The target is a helix-turn-helix domain-containing protein from Enterobacterales: MVNNRSFVERFSIKINDIRVEKNLTIEQLADLASVHRTTIGLIIRNERSPSLQMAKQITDALGIHLSEIIAQIEVEIEIDKGID

The starting binder is an antibody Fv: VH: EVQLQQSGAELVKPGASVKLSCTASGFPSRYHESHWVKQRPEKGLEWIGRIYPEDDYTKYDPKFQDKATITADTSSNTAYLQLSSLTSEDTAVYYCAGSYYSAMEYWGQGTTLTVSS VL: DIQMTQSPASLSASVGETVTITCRASGNVENYLAWYQQKQGKSPQLLVYNVNNLEDGVPSRFSGSGSGTQYSLKINSLQPEDFGSYYCQHYLKGYSTFGGGTKLEIK

The two are predicted to dock like this:
């Protein structure tokens, strides 16, 4: 069964799941990442795509490497398409 | 377990306003979007709008933009639907529903609103 | 504004039959499409999200398919509890619209 979520949507879900797990507010994540609170809100709702630099700032603030998030997403996409 | 408990039935006169409530339990509302959906007797479902309570970010169907106001109080895990300038066309059951990045996974029991002179 | 046109509006079928309900969008909904069941007097319940993913607890006789502007819900081997109303819904970019509904009645 194919999951039809886009790469960017999967990124938004993963970073927001980590934020929630760590009990961080949108404001707290914004402060840690040096990104505006409004922009964090739009990104986690998948209403704006982050720049590469902004994605790195967010993942660093969450204590995970951007490369790890990207790798997880790419594996998920391949599994959903039956490629592996 | 997630539950959405809606406020009780309302009987109101034309021209009045009403505020319906929806209280979530089982997870904080700040992590989920709250939706409101209208269903008139013997009719289908109409999406009114939604709110992301943590930052009060809202979107509405254009048909309801001048009729409905959606708010939330994260401290009480409650979302509200205010309807203004009520007419007989507003007589319906109103549902709240919750979502997390997708379709509406959780639904309240519905609140019946009757607008009658 | 993406409008959802659902067909048929009503459908009579017998237990054991297979039925298909369709939903056409006026624009591409990018697979952000769900199906709901509403039994008389009850709240709607999510059946399928993102075109073809069954919600937990939904029987495997339900299946969703489609892409772009054309989507379908198939119910294999109808059971007595499957009679009721069905709605499609898109949720593209934080907006939503429901289809007009399909009332599935026992023949």
């Amino acid at each position: 069964m194919v999951n039809n979520r886009s790469f960017v949507e999967r990124f938004s879900i993963k970073i927001n799941d980590i934020r929630v797990e760590k009990n961080l507010t949108i404001e707290q994540l914004a402060d840690l990442a040096s990104v505006h609170r409004t922009t964090i809100g739009l990104i986690i709702r998948n209403e704006r795509s982050p720049s590469l630099q902004m994605a790195k700032q967010i993942t660093d603030a969450l204590g995970i490497h951007l490369s790890e998030i990207i790798a997880q997403i790419e594996v998920e996409i391949e599994i959903d398409k039956g490629i592996d | 377990e997630v539950q959405l408990q809606q406020s009780g039935a309302e009987l109101v006169k034309p021209g009045a306003s009403v505020k319906l409530s929806c209280t979530a339990s089982g997870f904080p509302s700040r992590y989920h979007e709250s939706h409101w959906v209208k269903q008139r007797p013997e009719k289908g479902l109409e999406w009114i709008g939604r709110i992301y309570p943590e930052d009060d970010y809202t979107k509405y169907d254009p048909k309801f933009q001048d009729k409905a106001t959606i708010t939330a109080d994260t401290s009480s895990n409650t979302a509200y639907l205010q309807l203004s300038s009520l007419t007989s066309e507003d007589t319906a059951v109103y549902y709240c529903a919750g979502s997390y990045y997708s379709a509406m996974e959780y639904w309240g029991q519905g609140t019946t609103l009757t607008v009658s002179s | 504004d993406i409008q959802m046109t659902q067909s048929p509006a009503s459908l009579s079928a017998s237990v054991g039959e297979t039925v298909t309900i369709t939903c056409r969008a006026s624009g591409n909904v990018e697979n952000y499409l769900a199906w709901y069941q509403q039994k008389q007097g009850k709240s709607p319940q999510l059946l399928v999200y993102n075109v073809n993913n069954l919600e937990d607890g939904v029987p495997s006789r339900f299946s969703g398919s489609g892409s772009g502007t054309q989507y379908s819900l198939k119910i294999n081997s109808l059971q007595p509890e499957d009679f009721g109303s069905y709605y499609c819904q898109h949720y593209l970019k934080g907006y939503s619209t429901f289809g007009g509904g399909t009332k599935l009645e026992i023949k």

Binder residues carry the prefix H: (heavy chain) or L: (light chain), target residues carry none, and numbering is sequential along each chain. All structures and outcomes here come from prediction rather than experiment.

The site spans helices and adjoining loops, where charged residues mix with the hydrophobic I13, V20, I26 and I44. In the starting design, CDR-H2 forms salt bridges from H:E54 to R19, from H:D55 to R45, and from H:R50 and H:K59 to E47. H:Y31 rests on V20, H:Y100 and H:Y101 engage the helix bearing N16 and D17, and L:Y32 reaches E9.

Trial 1 combines H:S102D in CDR-H3 with L:Y32K in CDR-L1. Per the model, the pair probably enhances recognition of the target. The serine only grazes R5, whereas the aspartate forms a salt bridge with it, although it also lies near the like-charged E9. The lysine turns a hydrogen bond to E9 into a salt bridge. Better charge pairing plausibly explains the gain, and both mutations are carried forward.

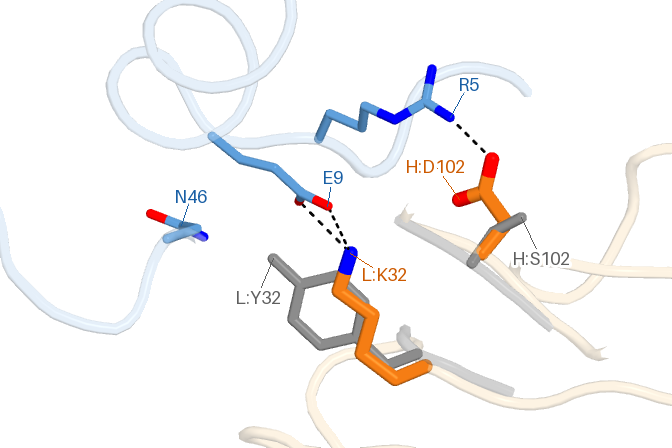
L:Y32K and H:S102D near R5, E9 and N46, with old side chains gray, new ones orange and target residues blue. In every panel, a dashed line is a polar contact in that particular model; the text counts only contacts that most of the models share.

In trial 2, the CDR-H1 variant H:Y31W is predicted to perform on par with the best design so far. The tyrosine lies against R19 and V20, but the larger tryptophan finds no lasting contact. H:R30 settles onto V20, which may compensate despite its closeness to the positive R19. The tyrosine stays.

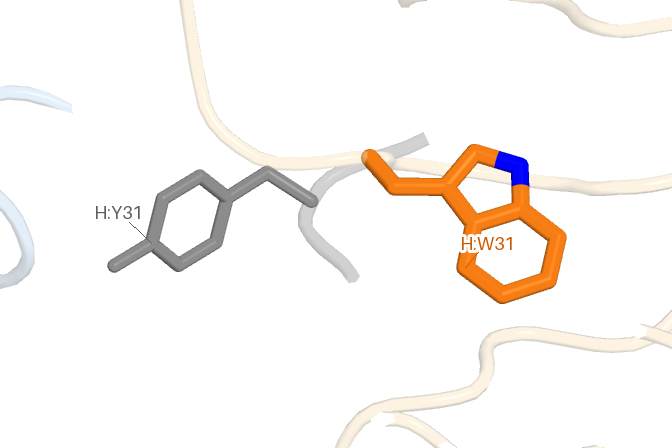
H:Y31W, with the old binder laid onto the new pose.

In trial 3, H:D55E and H:Y100R together compromise predicted affinity. The glutamate preserves the aspartate's contacts with I26 and R45. The arginine gives up the tyrosine's hydrogen bonds to N16 and D17, and neighboring H:Y101 leaves I44, so the CDR-H3 change is the likelier cause. Neither is kept.

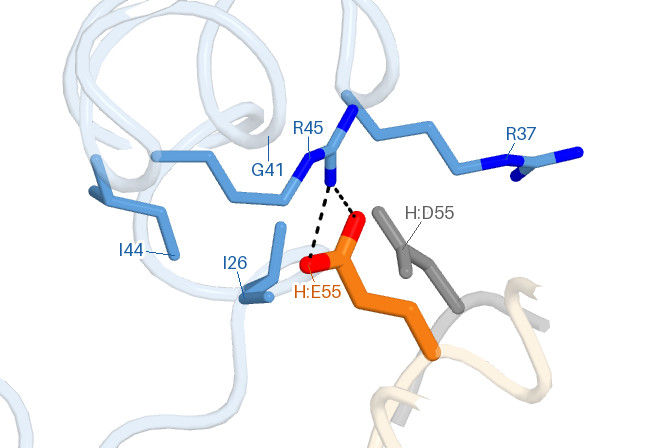
H:D55E with I26, R37, G41, I44 and R45.

Trial 4, H:Y31E with H:Y52D, leaves predicted affinity about level. Position H:31 loses its packing against R19 and V20. In CDR-H2, H:Y52 hydrogen-bonds to R19 and covers I26, I44 and R45, whereas the aspartate merely brushes I26. The binder adopts a different pose, so the tie says little about these rings in the original one. The variant is set aside.

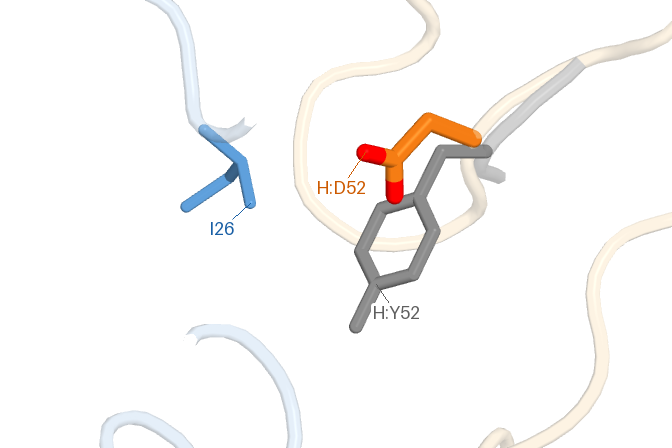
H:Y52D near I26, with the old binder laid onto the new pose.

In trial 5, the CDR-H2 variant H:K59H performs about as well in the model as the best design so far. The shorter, mostly neutral histidine scarcely reaches E47, which suggests that the lysine's salt bridge there is dispensable. The mutation is not adopted.

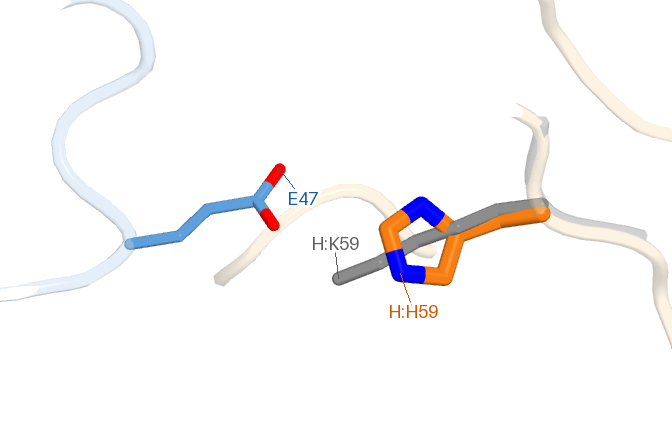
H:K59H beside E47.

Trial 6 pairs H:E54A with L:N52S. Per the model, they probably impair recognition severely. The glutamate pairs with R19 and hydrogen-bonds to the I26 backbone, while the CDR-L2 asparagine only skims M1, V2 and N4. No reliable pose emerges for the variant, so its contacts are unknown, but loss of the carboxylate is the more plausible cause. Both are dropped.

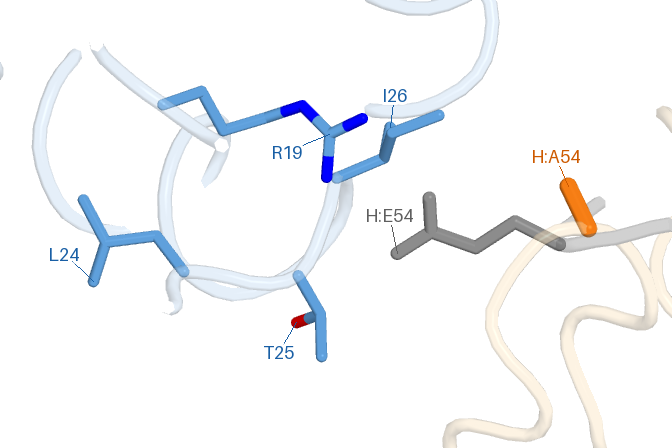
H:E54A with R19, L24, T25 and I26.

In trial 7, the H:E54D variant is predicted to perform far better than the best design so far. Aspartate retains the R19 salt bridge and the I26 contacts and adds packing against T25, while H:Y31 gains a hydrogen bond to the L24 backbone. A side chain shorter by one methylene apparently lets the heavy chain sit more snugly against this target loop. H:E54D is carried forward.

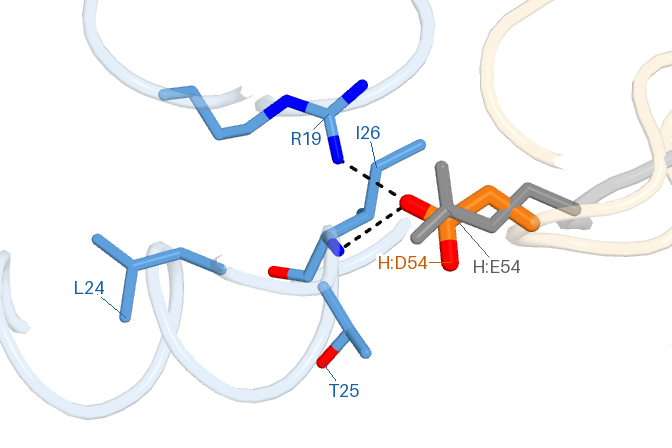
H:E54D with R19, L24, T25 and I26.

In trial 8, H:E105Q and L:N31Y together boost predicted affinity. Position H:105, in CDR-H3, makes no persistent contact in either form, and L:31, in CDR-L1, rests on N4 in both. A broader ring surface or the removal of a negative charge could help, but the contacts do not settle which. Both are retained.

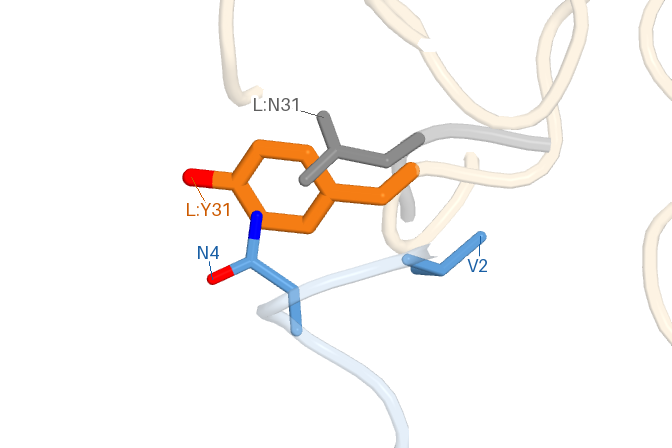
L:N31Y near V2 and N4.

Trial 9 combines H:R30Y, H:E33D, H:D54E and L:Y31N, and gives a large loss of predicted affinity. The CDR-H1 positions H:30 and H:33 have at most glancing contacts before and after. The other mutations are reversions: L:N31 still meets N4, and H:E54 keeps the R19 salt bridge but loses T25 and the I26 backbone bond. Given trial 7, the longer acid probably contributes to the loss. None is kept.

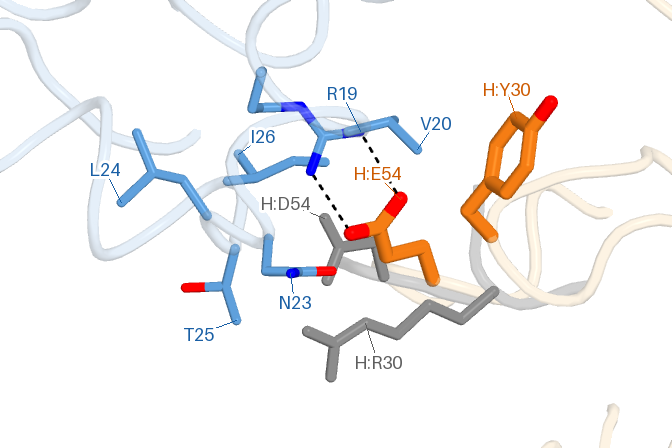
H:D54E and H:R30Y with R19, V20 and N23 through I26.

In trial 10, the H:Y31L variant performs far worse in the model than the best design so far. Tyrosine lies over R19 and V20 and bonds to the L24 backbone, whereas leucine, lacking ring and hydroxyl, only grazes V20. H:D54 also loses T25 and the I26 backbone bond, suggesting that in this pose the tyrosine helps seat CDR-H2. The tyrosine remains.

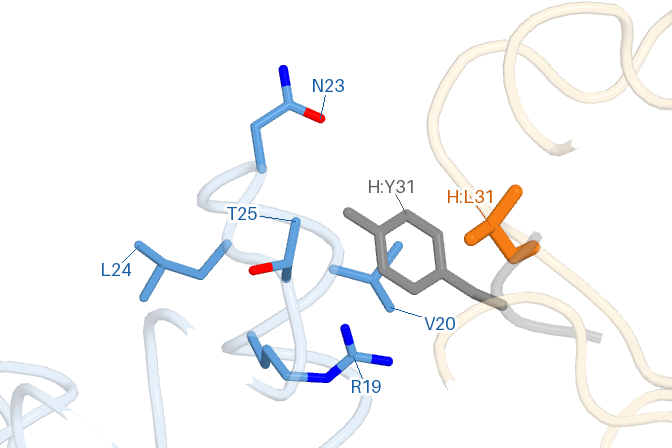
H:Y31L with R19, V20, N23, L24 and T25.

Trial 11 introduces H:R30K and H:Y100E. Per the model, they probably impair recognition. Position H:30 remains marginal, but the glutamate forfeits the tyrosine's hydrogen bonds to N16 and D17, and H:Y31 slips from R19 and L24. Since either charge at H:100 accompanies a loss, the missing tyrosine may matter more than the charge replacing it. Both are discarded.

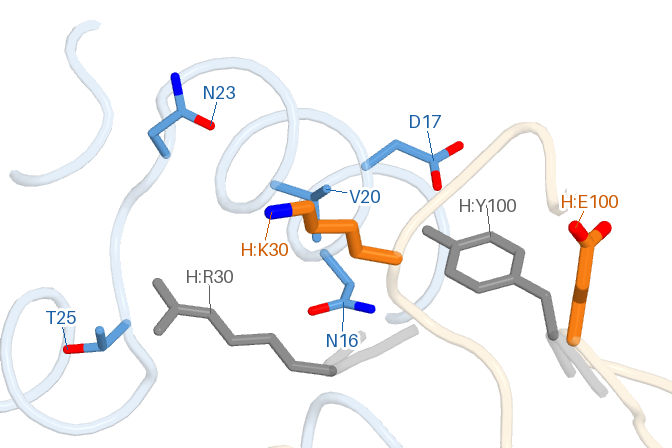
H:Y100E and H:R30K with N16, D17, V20, N23 and T25.

In trial 12, the variant with H:D54Q and H:K59N is predicted to perform far worse than the best design so far. Neutral glutamine reduces the R19 salt bridge to a hydrogen bond and leaves T25 and I26, while asparagine abandons E47. Because trial 5 tolerates losing the H:K59 bridge, H:D54Q is the stronger suspect. Neither is adopted.

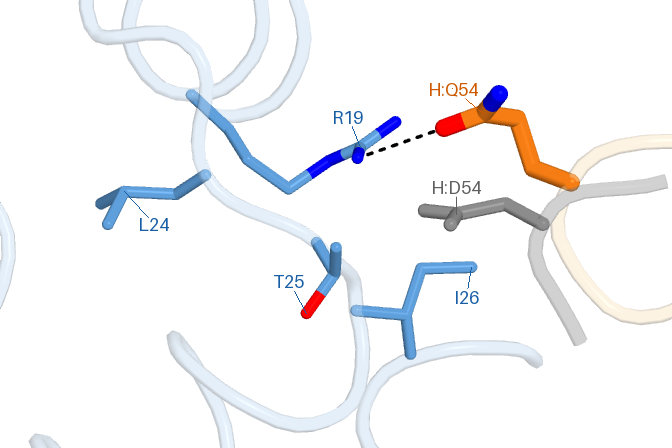
H:D54Q with R19, L24, T25 and I26.

In trial 13, H:R30N and H:Y57E together sharply compromise predicted affinity. In CDR-H2, H:Y57 lies against R45 and hydrogen-bonds to E47. Glutamate adds a salt bridge to R45 but brings negative charge close to E47. Position H:30 stays peripheral, yet H:Y31 loses R19 and L24, and H:D54 loses T25. These costs may outweigh the new bridge, and the pair is dropped.

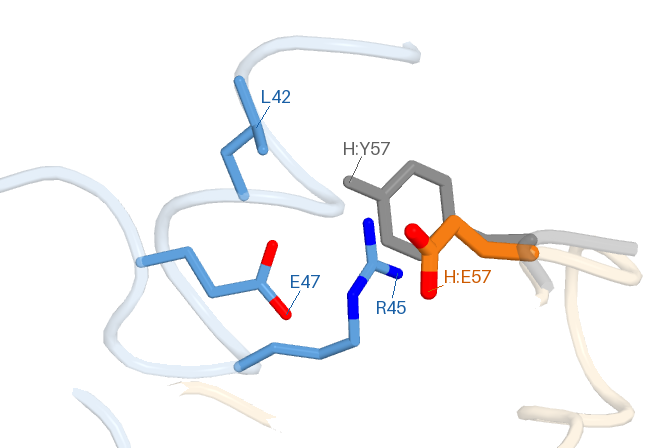
H:Y57E with L42, R45 and E47.

Trial 14, L:Y31G with L:G94S, gives a loss of predicted affinity. Glycine at L:31 removes the packing against N4. The CDR-L3 serine hydrogen-bonds to E47 from a previously idle position, but H:R50 and H:K59 lose their salt bridges to that residue. Either mutation could be responsible, and neither is kept.

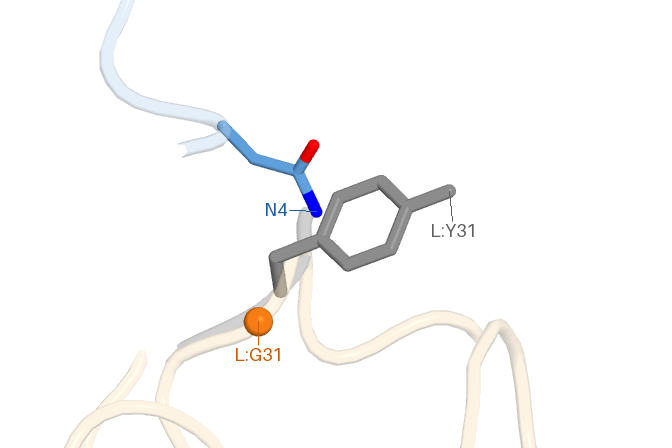
L:Y31G beside N4.

In trial 15, the variant with H:Y31G and L:Y31L performs far worse in the model than the best design so far. The leucine still meets N4, but the glycine surrenders R19, V20 and L24 for a faint contact with N16. H:D54 loosens as in trial 10, which points toward the heavy-chain mutation. Both tyrosines stay.

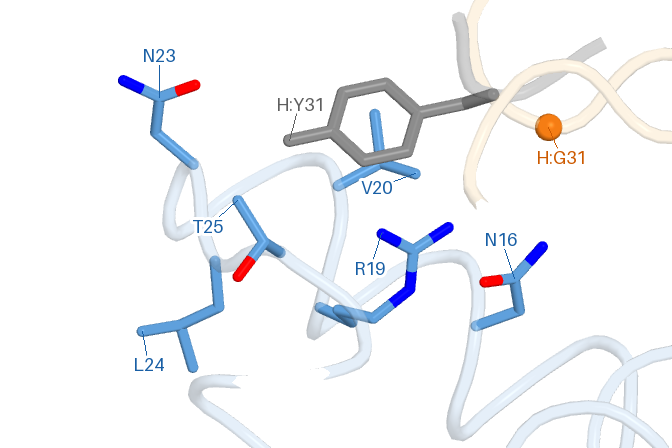
H:Y31G with N16, R19, V20 and N23 through T25.

Trial 16 combines H:S29L, H:E33F, H:Y57D and L:N50G. Per the model, the set probably enhances recognition. Position H:29 remains off the target, and L:50, in CDR-L2, trades a slight contact with R5 for one with V2. H:F33 packs against R45, which the glutamate hardly reaches, and H:D57 adds a salt bridge to R45 while replacing the E47 hydrogen bond with a like-charge approach. Fuller engagement of R45 may explain the gain, but H:E57 makes the same contacts in trial 13, so the bridge alone cannot be credited. All four are carried forward.

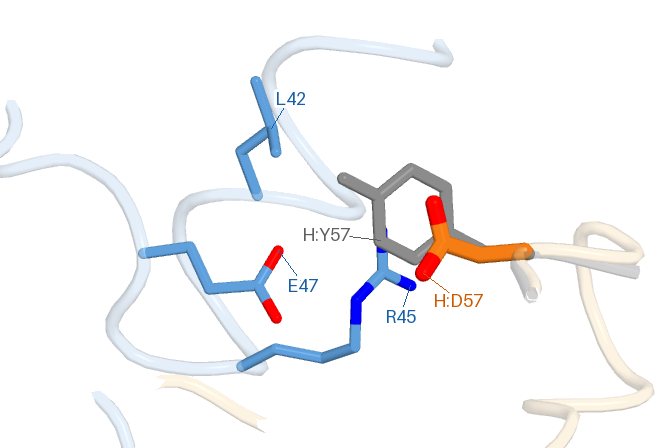
H:Y57D with L42, R45 and E47.

The best design overall is that of trial 16, which has a confidently modelled interface and is predicted to bind far better than the start. It carries H:S29L, H:E33F, H:E54D, H:Y57D, H:S102D, H:E105Q, L:N31Y, L:Y32K and L:N50G.

Its sequence is: VH: EVQLQQSGAELVKPGASVKLSCTASGFPLRYHFSHWVKQRPEKGLEWIGRIYPDDDDTKYDPKFQDKATITADTSSNTAYLQLSSLTSEDTAVYYCAGSYYDAMQYWGQGTTLTVSS VL: DIQMTQSPASLSASVGETVTITCRASGNVEYKLAWYQQKQGKSPQLLVYGVNNLEDGVPSRFSGSGSGTQYSLKINSLQPEDFGSYYCQHYLKGYSTFGGGTKLEIK

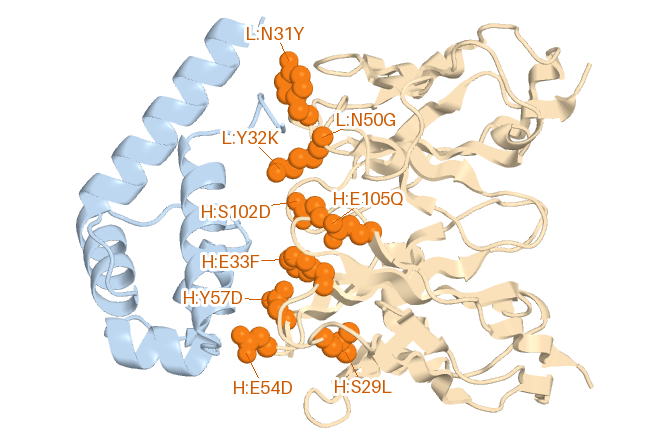
The final complex, with the target pale blue, the binder pale orange and side chains that differ from the start as orange spheres.

The predictions most clearly favor a short acid at H:54, where aspartate pairs with R19 and fits against T25 and I26. With that aspartate present, they favor tyrosine at H:31 over R19, V20 and the adjacent loop. The ties with tryptophan and glutamate there precede H:E54D, and the latter involves another pose. Evidence from combined mutations supports tyrosine at H:100 facing D17, lysine at L:32 opposite E9, and a substantial side chain such as tyrosine at L:31 against N4. The preferred design also surrounds R45 with rings (H:F33, H:Y52) and aspartates (H:D55, H:D57), while the H:K59 bridge to E47 appears optional.

The predictions disfavor lengthening H:D54 and placing leucine at H:31. With less certainty, because other mutations accompany them, they also disfavor a neutral residue at H:54, glycine at H:31 or L:31, either charge at H:100, glutamate at H:57 and serine at L:94.